Designing a nanobody against thymidylate kinase

The target is a Lacticaseibacillus protein listed as thymidylate kinase, possibly one domain of it. The binder is a 125-residue nanobody with three binding loops, CDR1 to CDR3.

Target sequence: MKLVHIIGADGTGKSTICLELENVLHSSHAHDLYRSNPSLHDFIGIYQLPDNEVVAIISQGDLEQIIKKHIVELEKELNVLSLSFPDLDYLVLTSRSKGAGYCFVRNLCDTKIVGTKRLASVNYFPFRTNKLTLNNNTEMDQKNCLRSSYGKHLSSLDRV

Starting binder: EVQLLESGGGLVQPGGSLRLSCAASGRTSKLRVMGWFRQAPGKGREFVATIAVSTGNTYYGDSVKGRFTISRDNSKNTAYLQMNSLRAEDTAVYYCAAVKRVINEYKNENEFEYWGQGTQVTVSS

Predicted complex (target, then binder):
Amino acid sequence: MKLVHIIGADGTGKSTICLELENVLHSSHAHDLYRSNPSLHDFIGIYQLPDNEVVAIISQGDLEQIIKKHIVELEKELNVLSLSFPDLDYLVLTSRSKGAGYCFVRNLCDTKIVGTKRLASVNYFPFRTNKLTLNNNTEMDQKNCLRSSYGKHLSSLDRV
Amino acid sequence: EVQLLESGGGLVQPGGSLRLSCAASGRTSKLRVMGWFRQAPGKGREFVATIAVSTGNTYYGDSVKGRFTISRDNSKNTAYLQMNSLRAEDTAVYYCAAVKRVINEYKNENEFEYWGQGTQVTVSS
């Protein structure tokens, strides 16, 4: 599983980046398997790409307890679809740049435990919103990489 | 690509048992559902049973529920159908089916991408 970690202070566009990722998935002909709150910036989404890759997005992740709650909810919705965390090719999470929420997401990568499941591998891809905003050329390249590769180019974002 | 190979069909008396196997080979990564359909002479294909690869969730046709059990070997990409209390009405060609796409209608044959050649099950006194 590739863990895409959107990192930034409140108001730095974390939820907007999650919406842009969803738009990139739709432009890549992704099929919505589940979407909480269809019109809101705070959502959980599960998507299938034409190549059968499965992507999940949790757009809200400030406090550790909020991130934990949304992971429990995502696991429930995966189970409704007869899926589990090992079925995810990509999981998009958000947090602040430091604190218990950030440390919780890092610990998922280190332990390879997501919800109730132990994964064979977790590859970590951090993206900092402040860095993306300050470097418009790098930001454009990252957005274009997401748009051109509905999963396999998310790894290019960790090189900024 | 994915190839499905059925085995374990044959002739059995009413009330007897058989165990069918379906081995998946080739590009089996991301197989999400495996299952069994059957076709009696002069009839369409009927849903028998399916299993979700990741969760182990099972679904059964009404005519086989309580008599048949679907299972999977997690290490071998192989699905099994244990058929107990067999009846003459169970006489059919049994087809293994599989799919990589996430599906929500586990009883619908049109959701399935890969099919085996079938194995004959005959229940006769």

Residues are numbered sequentially along each chain, not by an antibody scheme. The target's site combines strand residues, including Leu33, Gln48 and Asn52, with a helix-and-loop stretch from Asn79 to Asp89. Every structure and outcome here comes from computation, not from an experiment. Each variant is made from, and compared with, the best design so far.

1. In the binder's CDR3, Asn104 has no steady contact, and Tyr106 hydrogen-bonds to target Ser82. Weaker or stronger: the binder with N104K and Y106M? Prediction: Stronger, and both changes are kept. Lys104 finds no lasting partner and Met106 only brushes Ser82, while binder Ser54 gains a hydrogen bond to the target's Ser84 backbone. The tyrosine's bond seems dispensable, but the contacts do not clearly explain the gain.

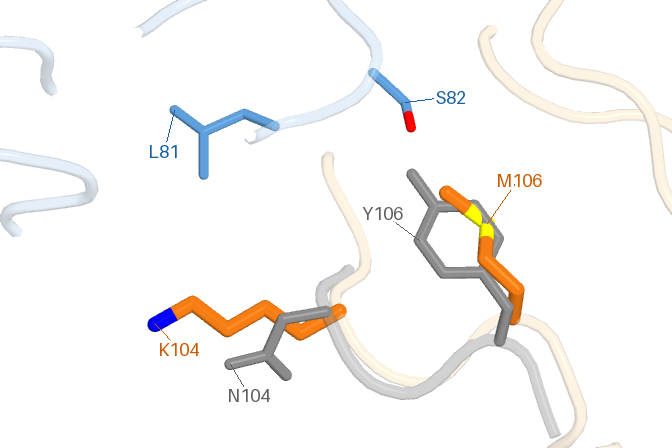
Y106M and N104K near target Leu81 and Ser82, with old side chains gray, new ones orange and target residues blue. Here and below, any dashes link polar atoms that lie close in one sampled model; the text goes by what most predictions agree on, which may be fewer bonds.

2. Binder Ser54, in CDR2, hydrogen-bonds to target Ser84 and Asp87. In CDR3, Lys100 rests against target Asn52, and Arg101 grazes Gln48 and Asn52. Suppose S54T, K100R and R101Y were present. Would this become a poorer binder? Prediction: Yes, a poorer one, with no reliable placement on the target. Threonine keeps the hydroxyl but adds a methyl group that may suit this polar spot badly, though the other changes could be responsible.

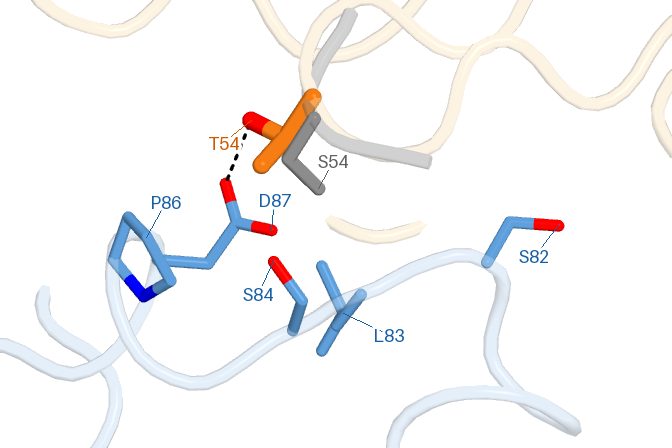
S54T beside target Ser82, Leu83, Ser84, Pro86 and Asp87.

3. Binder Arg32, in CDR1, forms a salt bridge with target Asp87 and hydrogen-bonds to the Asn52 backbone. Ser54 and Arg101 retain their contacts. Does the variant with R32L, S54P and R101D weaken or strengthen the association? Prediction: Weakens it greatly, and the binding arrangement becomes uncertain. Proline removes the hydroxyl and constrains the loop, a plausible cost, but the three effects cannot be separated.

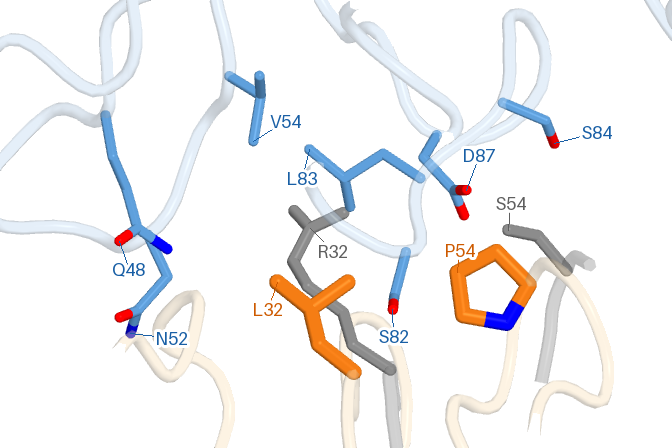
S54P and R32L with target residues including Asn52, Ser84 and Asp87.

4. Binder Lys30, in CDR1, forms salt bridges with target Glu53 and Asp89, while Glu113, in CDR3, skims Asn52. What do K30H and E113T do to affinity? Prediction: Nothing meaningful, so neither is kept. His30 lies against Asn52 and hydrogen-bonds to Asp89, and Thr113 has no steady partner. Histidine's contacts may make up for the lost charge pairing.

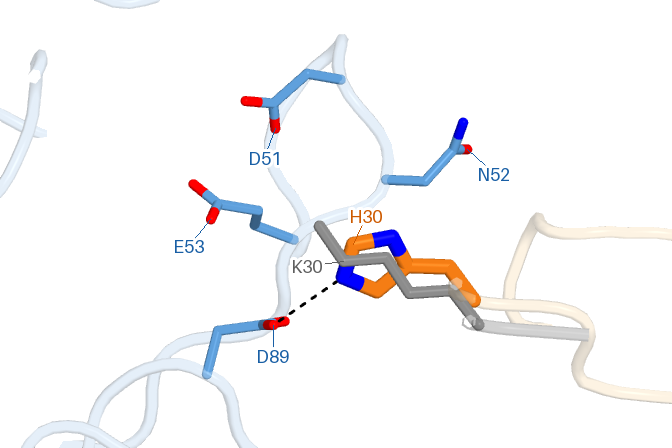
K30H near target Asp51, Asn52, Glu53 and Asp89.

5. Binder Thr55 sits against target Ser82 and Leu83, next to the hydrogen-bonding Ser54, and Arg101 remains in light contact with Gln48 and Asn52. If we introduce S54R, T55R and R101G, should the binder improve? Prediction: No, expect a decline. No dependable complex emerges. Although arginine could pair with Asp87, adjacent long, charged side chains may crowd this surface, and glycine may loosen CDR3.

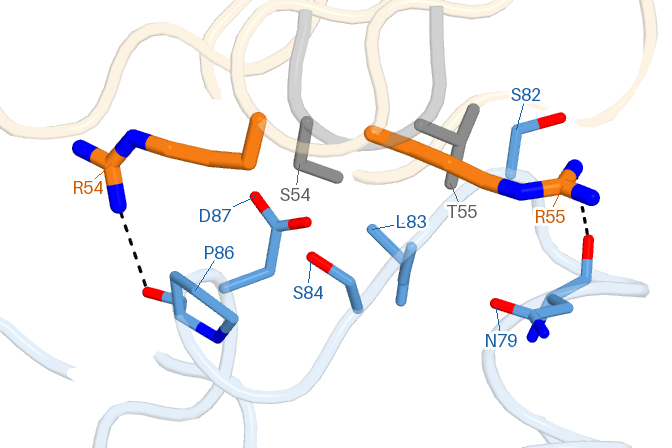
T55R and S54R beside target residues including Ser82, Leu83, Ser84 and Asp87.

6. Binder Asn57, in CDR2, lightly touches target Asn79 and Ser82, as Glu113 does Asn52. Rank N57K with E113D against the best design so far: which binds more strongly? Prediction: Neither; they look equivalent, and the changes are dropped. Neither new residue holds a contact, and binder Ser54 loses its bond to the Ser84 backbone. These interactions probably contribute little.

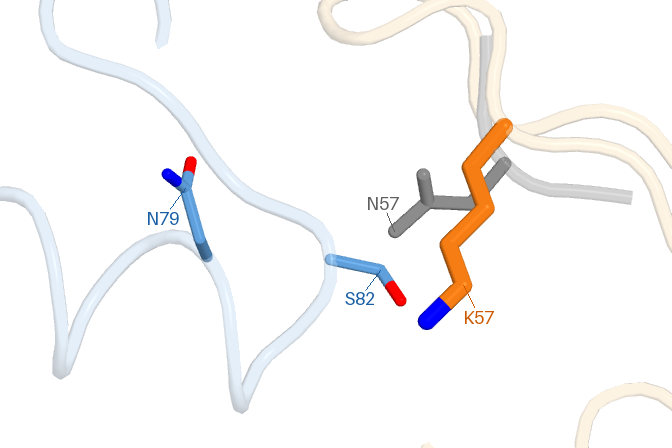
N57K near target Asn79 and Ser82.

7. Binder Val102, in CDR3, nestles against target Leu33, Gln48 and Leu83, whereas Arg101 and Glu113 make only glancing contacts. Weaker or stronger: the binder with R101Y, V102L and E113D? Prediction: Much weaker, with no trustworthy bound position. E113D was tolerated in variant 6, which points toward the other two changes. Leucine is hydrophobic like valine, but its extra length may not fit among the target's leucines.

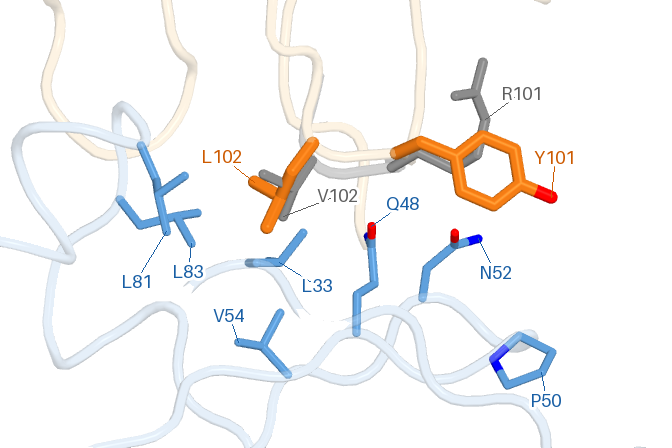
V102L and R101Y with target residues including Leu33, Gln48, Asn52 and Leu83.

8. Binder Arg32 still engages target Asn52 and Asp87, Ser54 bonds to Ser84 and Asp87, and Arg101 grazes Gln48 and Asn52. Suppose R32K, S54L and R101W were present. Would this become a poorer binder? Prediction: Yes, a far poorer one, and its placement is unresolved. Lysine preserves the charge, but leucine cannot replace serine's hydrogen bonds and tryptophan adds a bulky ring. Any of the three might contribute.

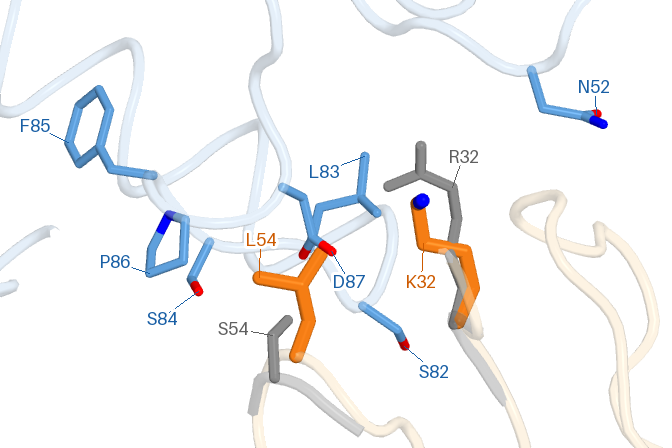
R32K and S54L, with the variant laid onto the earlier design's pose, near target Asn52, Ser84 and Asp87.

9. Binder Arg32 pairs with target Asp87, and Val102 lies against Leu33, Gln48 and Leu83. Does the variant with R32T and V102Y weaken or strengthen the association? Prediction: Weakens it sharply, leaving no credible arrangement to inspect. As in variant 7, a larger residue at 102 accompanies the decline. That suggests limited room, although Thr32 may also be at fault.

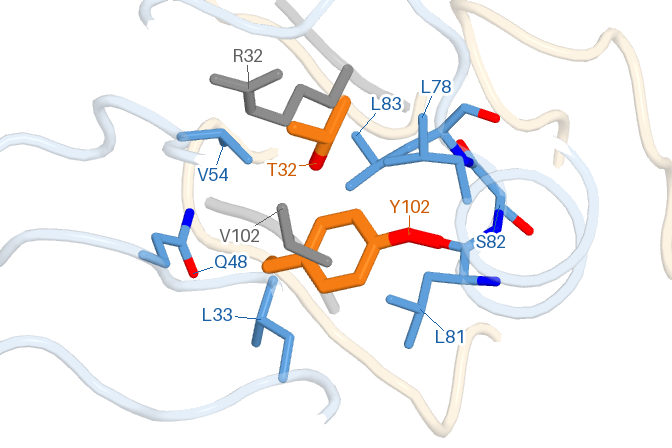
V102Y and R32T among target residues including Leu33, Gln48, Leu81 and Leu83.

10. Binder Thr55 contacts target Ser82 and Leu83, and Lys100 leans on Asn52. What do T55M and K100N do to affinity? Prediction: It holds steady, and neither change is kept. Met55 extends the packing to Asn79, Asn100 only brushes Asn52, and binder Ser54 loses its bond to the Ser84 backbone. Both positions may be tolerant, or small gains and losses may cancel.

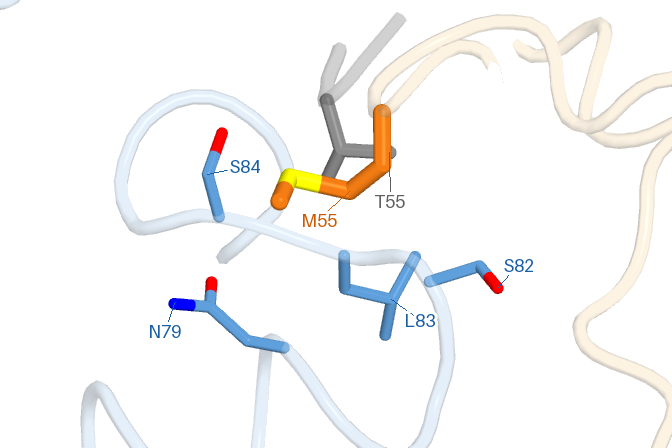
T55M beside target Asn79, Ser82, Leu83 and Ser84.

11. In the binder's CDR2, Ala52 just reaches target Ser82, while Ser54 bonds to Ser84 and Asp87. If we introduce A52N and S54R, should the binder improve? Prediction: No, expect a decline, with no convincing fit to the target. Arg54 also appeared in variant 5, supporting the idea that this spot prefers a small side chain, though the larger Asn52 in the binder could interfere too.

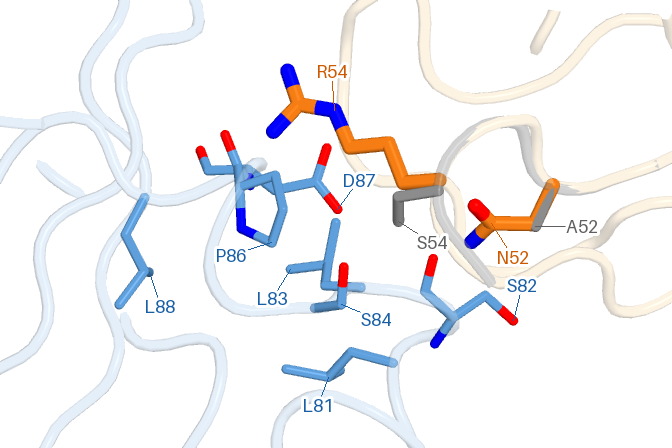
S54R and A52N, with the variant laid onto the earlier design's pose, near target Ser82, Ser84 and Asp87.

12. Binder Asn57 skims target Asn79 and Ser82, and Lys100 rests on Asn52. Rank N57K with K100S against the best design so far: which binds more strongly? Prediction: They look equivalent, so the changes are set aside. Lys57 has only slight contact with Ser82, as does Ser100 with Asn52. Together with variant 10, this suggests that position 100 needs neither length nor charge.

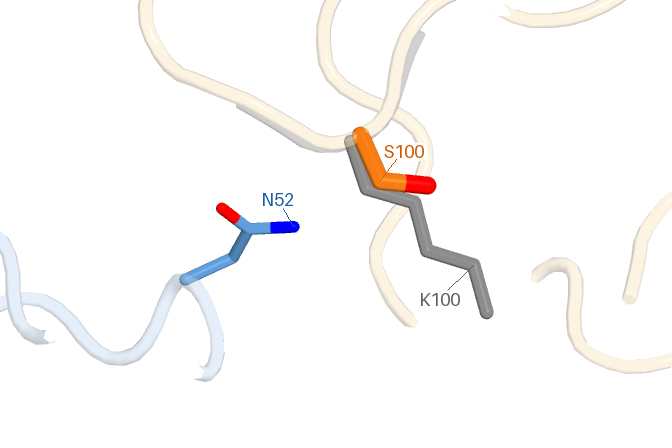
K100S next to target Asn52.

13. Binder Arg32 holds target Asp87 and the Asn52 backbone, while Lys107, in CDR3, has no steady contact. Weaker or stronger: the binder with R32H and K107D? Prediction: Much stronger, and both changes are kept. His32 gives up arginine's interactions and hydrogen-bonds to the target's Leu81 backbone, while Asp107 finds no partner. Binder Lys30 gains packing against Asn52 and a bond to the Asp87 backbone, the Lys100 backbone bonds to Gln48, and Ser54 loses its bond to the Ser84 backbone. The compact ring may let the loops settle better, but its effect is not isolated from that of Asp107.

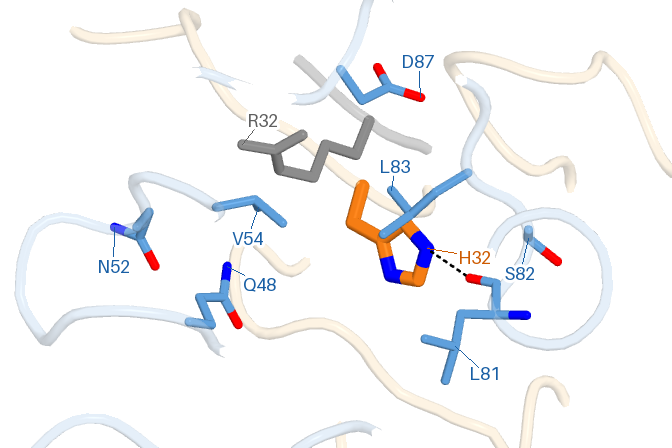
R32H among target residues including Asn52, Leu81, Leu83 and Asp87.

14. Binder Asn57 and Met106 both graze target Ser82, and Glu105, in CDR3, has no lasting contact. Suppose N57D, E105R and M106G were present. Would this become a poorer binder? Prediction: No, a better one, and all three are kept. Asp57 hydrogen-bonds to Ser82, while Arg105 and Gly106 have no steady partners. Binder His32 now lies against Leu83, and Ser54 lets go of Ser84. A carboxylate is a good acceptor for a serine hydroxyl, so Asp57 may help, though the credit cannot be divided.

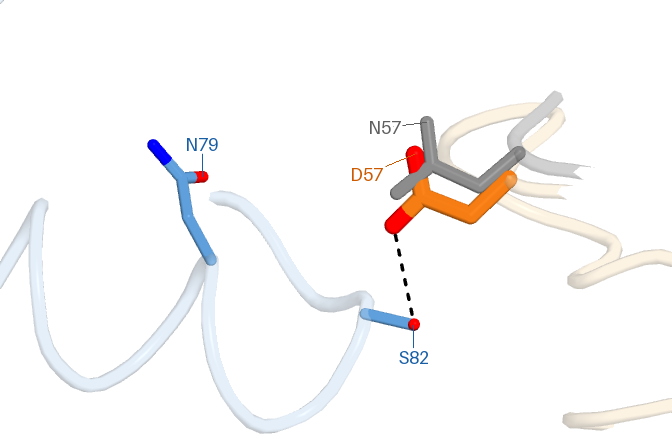
N57D near target Asn79 and Ser82.

15. Binder Lys30 contacts target Asn52, bonds to the Asp87 backbone and forms a salt bridge with Asp89, while Ser54 hydrogen-bonds to Asp87. Does the variant with K30R and S54T weaken or strengthen the association? Prediction: Weakens it greatly. Arg30 keeps the salt bridge and presses against Asn52 and Glu53, but loses the backbone bond. Thr54 keeps its hydrogen bond and also packs against Asp87. The lost bond or crowding by the extra methyl may matter, but so large a decline is not obvious from these contacts.

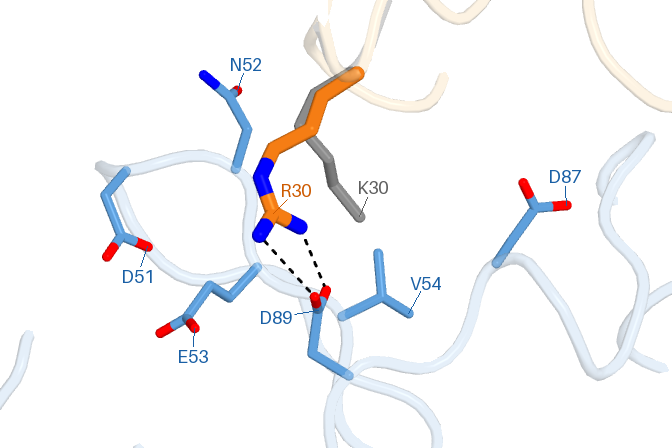
K30R near target residues including Asn52, Glu53, Asp87 and Asp89.

The best design overall is variant 14, which carries R32H, N57D, N104K, E105R, Y106G and K107D relative to the start. It is predicted to bind far better than the starting nanobody, with a confidently modelled interface.

Final binder: EVQLLESGGGLVQPGGSLRLSCAASGRTSKLHVMGWFRQAPGKGREFVATIAVSTGDTYYGDSVKGRFTISRDNSKNTAYLQMNSLRAEDTAVYYCAAVKRVIKRGDNENEFEYWGQGTQVTVSS

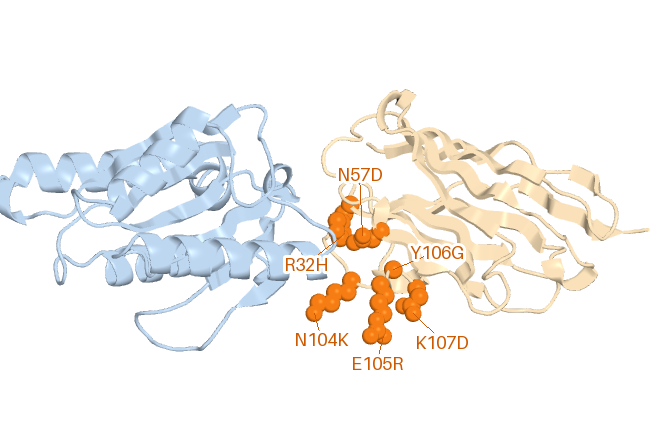
The final complex, with the target pale blue, the binder pale orange and side chains that differ from the start as orange spheres.

On this target, the predictions favor compact hydrophobic packing surrounded by polar contacts. Binder Val102 fits against target Leu33, Gln48, Leu81 and Leu83, and the binder's backbone at 100 and 102 hydrogen-bonds to Gln48. Binder His32 bonds to the Leu81 backbone and touches Leu83, while the Lys104 side chain lies against Leu81. Binder Arg101 ends up packing against and hydrogen-bonding to target His31.

Around this patch, the predictions favor a hydrogen-bond donor at binder position 30 for target Asp89, a small hydroxyl at 54 for Asp87, and an acceptor such as aspartate at 57 for Ser82. Position 55 packs against Ser82 and Leu83 with either threonine or methionine, and the side chains at 100 and 113 appear more forgiving.

The predictions argue against replacing binder Ser54 or Arg101, enlarging Val102, or assuming that similar residues are interchangeable. Every variant that altered one of those three positions is predicted to bind less well, though each carried other changes, so these cautions remain inferences.